# Side-chain substitutions in a minibinder against Pseudomonas secretion protein G

The target is Pseudomonas secretion protein G from Morganella, or possibly one domain of it. Its binding site is largely helical and draws on both ends of the chain, mixing nonpolar side chains with charged ones. The binder is a 72-residue miniprotein with four helices.

Target sequence: MTDYSDERLLAEISLAGILAGKYQEAESIATWLLTQDKKYHESGKLIMVTSWHACKRYTDIINLLSEECSASLLPFKALSEYHIGLNHTLKNTIKTLKSDGNNELMAFAKQFEEDLFL

Starting binder sequence: MSREERLVARALAAAFGPAFRRALREKGSVRREGGKVRLLLRRAEEEPGDESPEERKARLSELSDELLAAAR

This is the structural model for those sequences.
């Protein structure tokens, strides 16, 4: 058994819930995380946007991420911009993902272009 | 898996790493055990009282182990 931080354990449990279609329950955990210390907010936002994406609530995702969006959440912003048709903003989001030094985020951007608009 | 599902999986792996990969690997089993997953989510949410950080980690670790066991 691997020792995990409490926010990662909650995120794992909530993600399993979303995969099982338990959106309301996962969102309750996310809301709770968003009322806690700042260190929990990234996980809370990630759970929330993952649930909202599964429910096709793209405008809600954009509204949450419009002022401030960490690198980890940019893929969900890009997917939401794609679905809404915000093409100019989407191109900027993809450019930011490619300039991030994180290999996983760069790979996401390349796959996105191959699969969805190039 | 659809193109979009593949992109979502990649996004979550980038954000959560090993923890997400474990949950994704068990996706099919987790869906089959939805009622148990819902109960585990309720337990995670409903126990935030005055527990210490150590007590929270122990509780969440047990819940995670129960989730993985239910996926079998």
């Amino acid at each position: 058994m691997t020792d995990y931080s409490d926010e990662r354990l909650l995120a794992e449990i909530s993600l399993a819930g979303i995969l099982a279609g338990k959106y309301q329950e996962a969102e309750s955990i996310a809301t709770w995380l968003l009322t806690q210390d700042k260190k929990y907010h990234e996980s809370g936002k990630l759970i929330m946007v993952t649930s909202w994406h599964a429910c096709k609530r793209y405008t809600d995702i954009i509204n949450l991420l419009s002022e401030e969006c960490s690198a980890s959440l940019l893929p969900f912003k890009a997917l939401s911009e794609y679905h809404i048709g915000l093409n100019h903003t989407l191109k900027n989001t993809i450019k930011t993902l490619k300039s991030d030094g994180n290999n996983e985020l760069m790979a996401f951007a390349k796959q996105f272009e191959e699969d969805l608009f190039l | 898996m659809s193109r979009e599902e593949r992109l979502v999986a990649r996004a979550l792996a980038a954000a959560f790493g090993p923890a997400f990969r474990r949950a994704l690997r068990e996706k099919g089993s987790v869906r089959r055990e939805g009622g148990k997953v819902r109960l585990l989510l309720r337990r995670a949410e409903e126990e935030p009282g005055d527990e210490s950080p150590e007590e929270r980690k122990a509780r969440l670790s047990e819940l995670s182990d129960e989730l993985l066991a239910a996926a079998r």

All structures and binding outcomes here are predictions from modeled interfaces, and none has been measured. Each mutant is made from, and compared with, the best design so far, called the baseline. Residues belong to the binder unless identified as the target's.

## The binder's first three helices

L41W places a large indole ring in helix 3. The starting design has no reliable pose, so the contacts of L41 are unknown. Relative to the baseline, L41W seems to disfavor complex formation in the model. The mutant cannot be placed reliably either, leaving the decline unexplained.

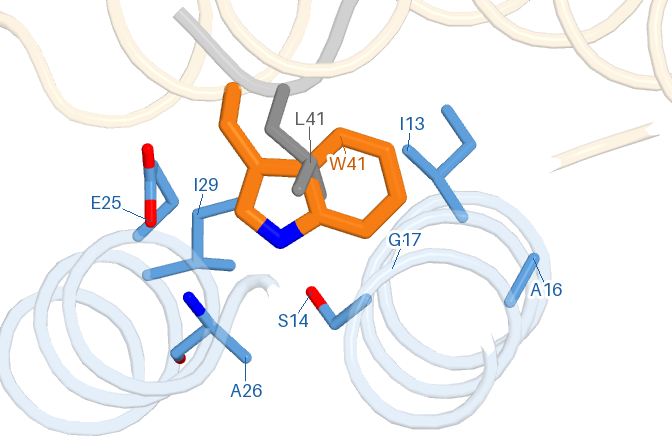
L41W near target I13, G17, E25 and I29, with the old side chain in gray, the new one in orange and target residues in blue. Here and below, any dashes link polar atoms that lie close in one sampled model; only those that persist from model to model count as bonds in the text.

A14R replaces a methyl group in helix 1, also without known contacts, with a long, positively charged side chain. With A14R in place, the binder is predicted to underperform the baseline. The pose remains uncertain, so no particular interaction can be blamed.

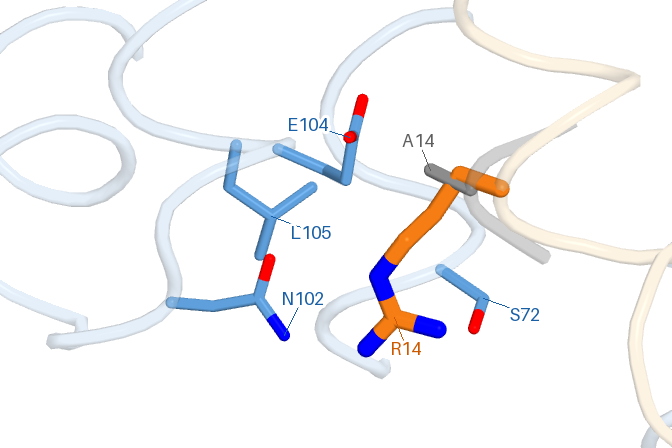
A14R near target S72, N102, E104 and L105.

F20Y adds a hydroxyl to a ring in helix 2 whose partners are likewise unknown. If F20Y is engineered into this binder, the target is expected to find it a tighter partner. A credible pose now emerges, with Y20 against target L15. The hydroxyl may suit a partly exposed position, although no hydrogen bond appears that would explain the gain. F20Y enters the baseline.

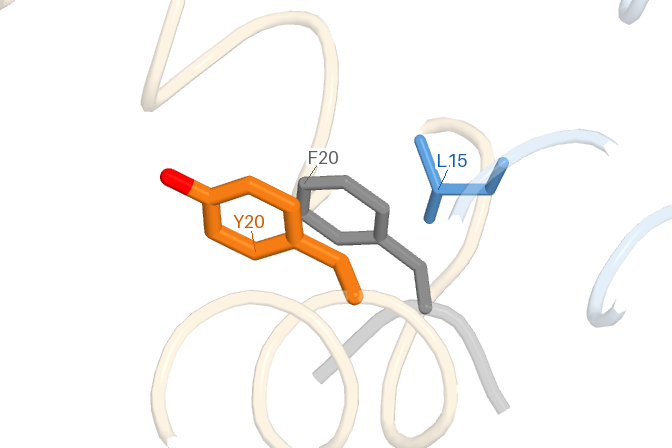
F20Y beside target L15.

## The two ends of the site

E4P+L7H alters two residues of helix 1. E4 lies against target H83 and hydrogen-bonds to it, while L7 nestles among target F108, Q111, F112 and L116. According to the model, the pair probably impairs binding severely. The pose becomes unreliable again. Proline cannot reproduce the side-chain hydrogen bond and may distort the helix, and histidine is polar for such an oily patch, so either could be responsible.

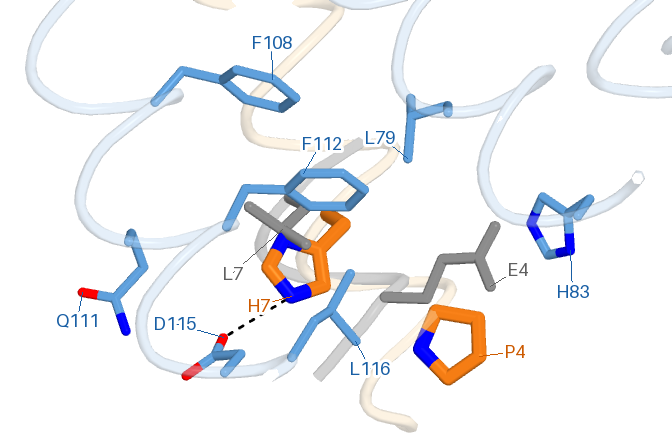
E4P+L7H near target H83, F108, Q111, F112 and L116.

L7V shortens the leucine in that same patch while keeping it nonpolar. The computed result is essentially unaltered binding. V7 retains all four partners and adds target D115. Nearby, V8 gains contact with target L79, while E4 and A11 lose packing against target H83 and P75, respectively. The patch apparently accepts either aliphatic side chain, and the baseline keeps leucine.

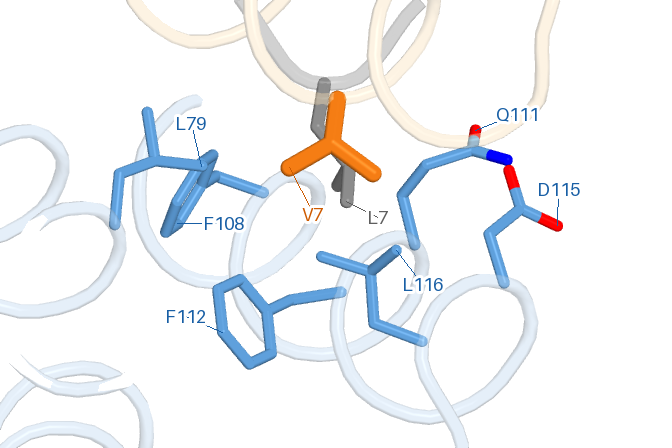
L7V among target F108, Q111, F112, D115 and L116.

R56S, in helix 4, removes an arginine that rests against target D6 and forms a salt bridge with it. Relative to the baseline, R56S seems to leave predicted complex formation about the same. The binder shifts, and S56 only grazes target W32. L24 gains target L19, while L41 leaves target I13 and K22. The rearrangement may offset the lost bridge, but the substitution is not kept.

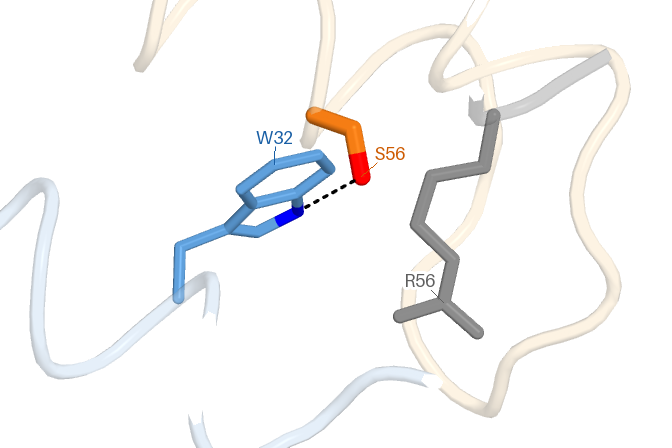
R56S near target W32, with the old binder superimposed on the new pose.

A14V enlarges an alanine that, in the current baseline, just brushes target E104 and L105. With A14V in place, the binder roughly matches the baseline in predicted binding. V14 contacts target S72 and L105, and R42 reaches target E25, but A11 loses target P75. The gains and the loss may cancel, and alanine stays.

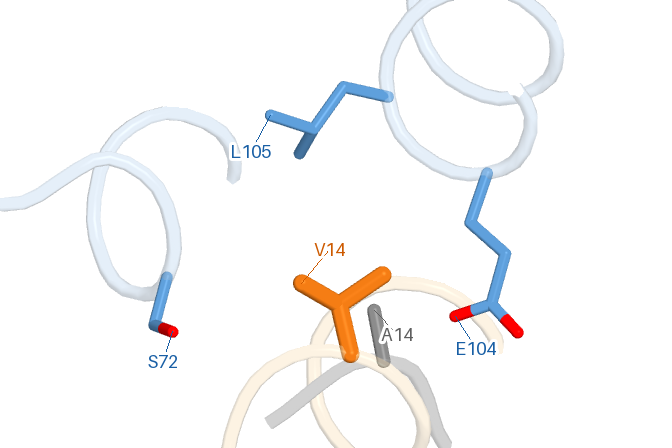
A14V near target S72, E104 and L105.

## The middle of the site

Y20V replaces the ring lying on target L15 with a short, branched side chain. If this substitution is made, the target is predicted to find the binder a looser partner. No dependable pose remains. Valine may lack the necessary reach, but phenylalanine also gave an uncertain pose, so the preference appears to be for tyrosine in particular.

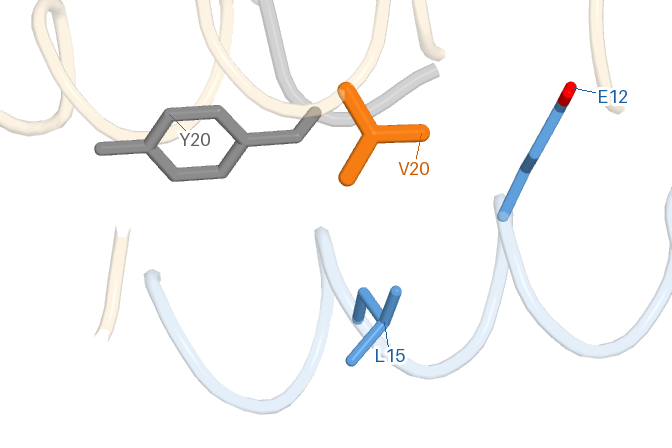
Y20V near target E12 and L15.

K27A+A71S trims a helix 2 lysine that contacts target L19 and adds a hydroxyl to a helix 4 alanine with no consistent partner. The pair probably improves binding, as modeled. A27 touches target A16 and L19, while S71 has no regular contact. E4 also gains target L79, L24 gains target L19, and E26 gains target E12. A small side chain may let helix 2 sit closer to this nonpolar surface, though the two effects cannot be separated. Both substitutions are carried forward.

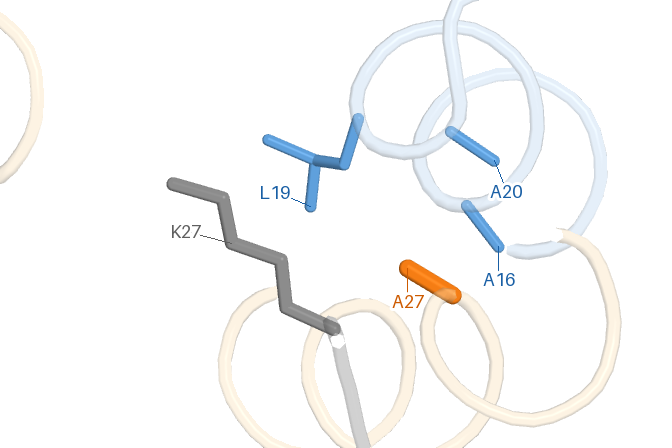
K27A near target A16, L19 and A20.

K36W puts an indole in helix 3, in place of a lysine that makes no lasting contact with the target. The calculation gives much tighter binding. The pose shifts, and W36 lies against target I13, S14, G17, K22, E25 and I29. L39 and R43 also reach target I13, and R43 meets target L9, although R22 loses its salt bridge to target E12.

Glycine has no side chain, so target G17 plausibly leaves a hollow where a broad ring can settle beside the two isoleucines. Since L41W in the same helix did not help, the benefit seems to depend on where the ring is placed. K36W joins the baseline.

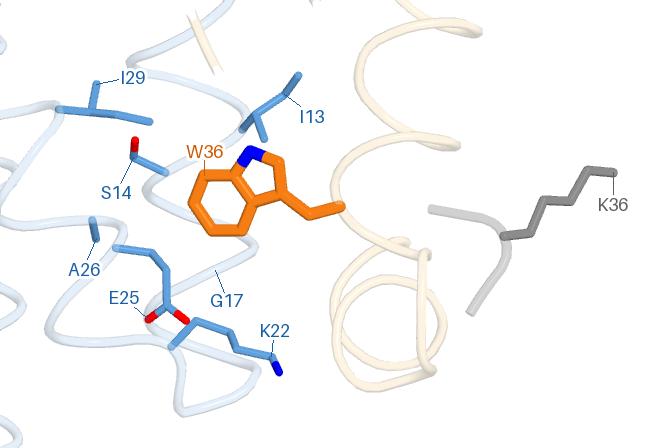
K36W among target I13, S14, G17, K22, E25 and I29, with the old binder superimposed on the new pose.

L24E+S64F puts a charge on a helix 2 position that contacts target L19, and a ring on a helix 4 position with no stable contact. Relative to the baseline, the pair seems to favor complex formation in the model. E24 scarcely reaches target L19, whereas F64 packs against target I29. W36 gains a hydrogen bond to the backbone of target I13, and V30 meets target K22. R43 leaves target I13 and approaches the like-charged target R8. F64 may extend the nonpolar cluster around W36, but neither substitution is tested alone. Both are retained.

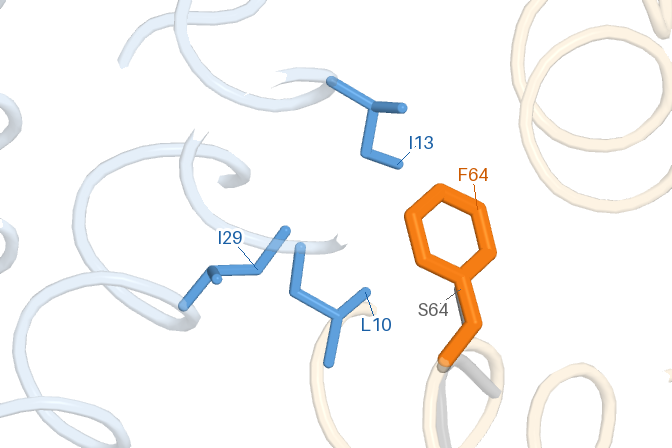
S64F near target L10, I13 and I29.

## The target's N-terminus and the surface around its L19

E26D+R56Y shortens a glutamate that lightly touches target A16 and replaces the helix 4 arginine. In the present pose, R56 forms a salt bridge with target D6 and a hydrogen bond to the backbone of target Y4. With both substitutions in place, the binder is expected to underperform the baseline. D26 has no consistent partner, and Y56 makes only a hydrogen bond to target D6. R22 regains its bridge to target E12, but L12 loses target L15 and Y20 loses target L19. A neutral hydroxyl may be a poor replacement for the charged group, though E26D could contribute. Neither is kept.

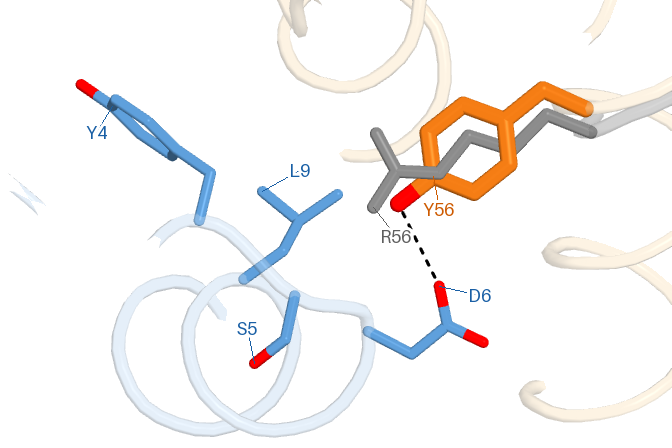
R56Y near target Y4, S5, D6 and L9.

E47G+P48V changes the loop before helix 4. Both original residues lie against target Y4, and E47 forms a salt bridge with target R8. If the pair is introduced, the target is predicted to find the binder an essentially unchanged partner. G47 only skims target Y4, V48 has no regular contact, and L40 loses target L9. However, R43 no longer sits close to target R8. Relief of that repulsion may compensate, or the loop contacts may simply be worth little. The baseline stands.

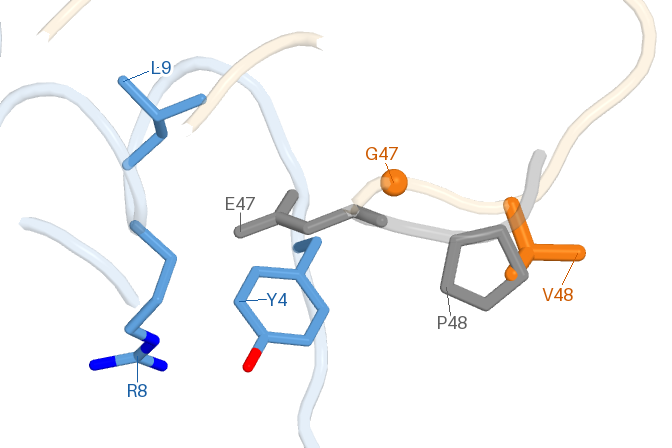
E47G+P48V near target Y4, R8 and L9.

W36K+P48S restores the original lysine and replaces the proline touching target Y4. W36 currently contacts target I13, G17, K22, E25 and I29 and hydrogen-bonds to the backbone of the first. The pair probably impairs binding greatly, by the model's estimate. Neither new residue holds a contact, and the pose shifts. E4, L12 and Y20 lose target H53, L15 and L19, respectively, and R38 comes near the like-charged target K22. Loss of the indole is the likelier cause, given the earlier gain from K36W and the tolerated loop substitutions, although P48S is not tested alone.

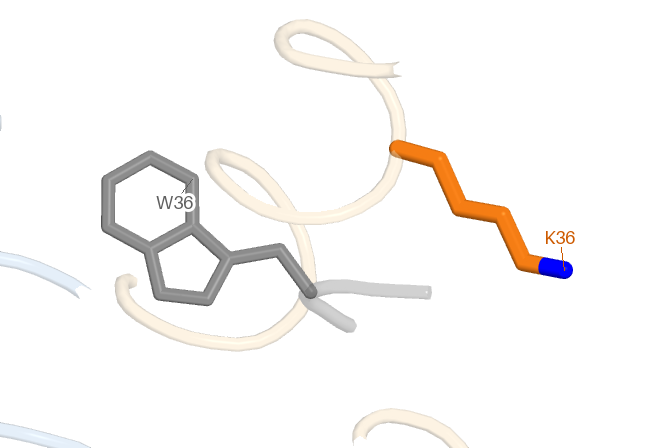
W36K, with the old binder superimposed on the new pose and no target residue close enough to be drawn.

R56V, this time a single substitution, removes the arginine that binds target D6 and the backbone of target Y4. The computed outcome is much weaker binding. V56 makes no sustained contact. A27 gains target A20, but E4 loses target H53 and Y20 loses target L19. Valine can form neither polar interaction and is also a poorer helix former. R56S was tolerated in an earlier baseline, where the arginine lacked the backbone hydrogen bond, so its importance seems to depend on the pose. Arginine remains.

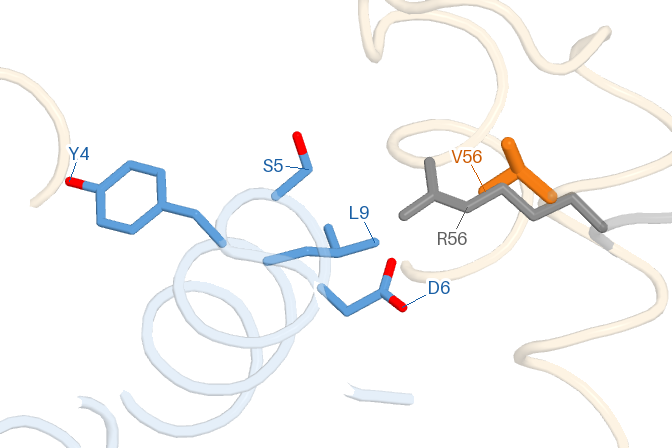
R56V near target Y4, S5, D6 and L9.

A27W+R59H enlarges the alanine against target L19 and replaces a second helix 4 arginine that forms a salt bridge with target D6. Relative to the baseline, the pair is predicted to strongly disfavor complex formation. W27 contacts target L19 and A20, and H59 makes a hydrogen bond to target D6 in place of the bridge. V30 gains target A16, but Y20 loses target L19, R31 loses its hydrogen bond to that residue's backbone, and E4 loses target H53. The indole may crowd its neighbors away, and histidine, being mostly neutral, may hold the aspartate less well. Their shares of the loss are unknown, and both are discarded.

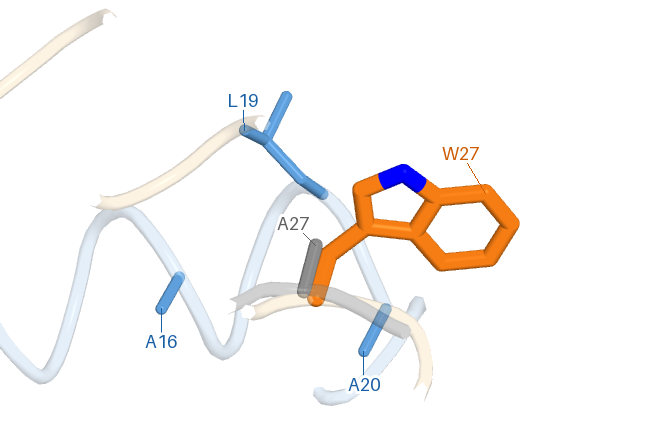
A27W near target A16, L19 and A20.

## The assembled interface

The best design carries F20Y+L24E+K27A+K36W+S64F+A71S. It has a confidently modeled interface and is predicted to bind far better than the starting design.

Final binder sequence: MSREERLVARALAAAFGPAYRRAEREAGSVRREGGWVRLLLRRAEEEPGDESPEERKARLSELFDELLAASR

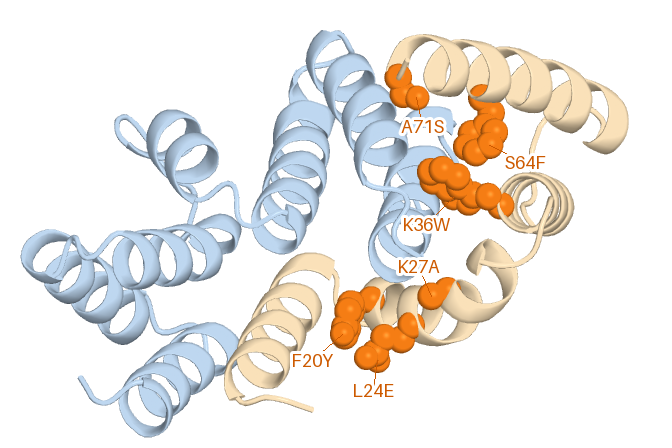
The final complex, with the target in pale blue, the binder in pale orange and the side chains that differ from the start as orange spheres.

The predictions most clearly favor tryptophan at binder position 36, covering target G17 between target I13 and I29. Phenylalanine at 64 adds to this cluster, though its benefit is seen only together with L24E. In helix 2, they favor tyrosine at 20 against target L15 and L19 and, on evidence from paired substitutions, a small residue at 27.

At one end of the site, the modeled interface uses leucine or valine at 7 against target F108, F112 and L116, with glutamate at 4 hydrogen-bonding to target H53 and H83. At the other, it favors arginine at 56, and possibly at 59, facing target D6. Position 14 and the loop at 47 and 48 tolerate some change without predicted gain.

The predictions argue against lysine at 36, valine or phenylalanine at 20, and removing the arginine at 56 in the final pose. The combinations E4P+L7H and A27W+R59H are also best avoided. Bulk appears to help where the target leaves room for it, and additional contacts alone do not ensure tighter predicted binding.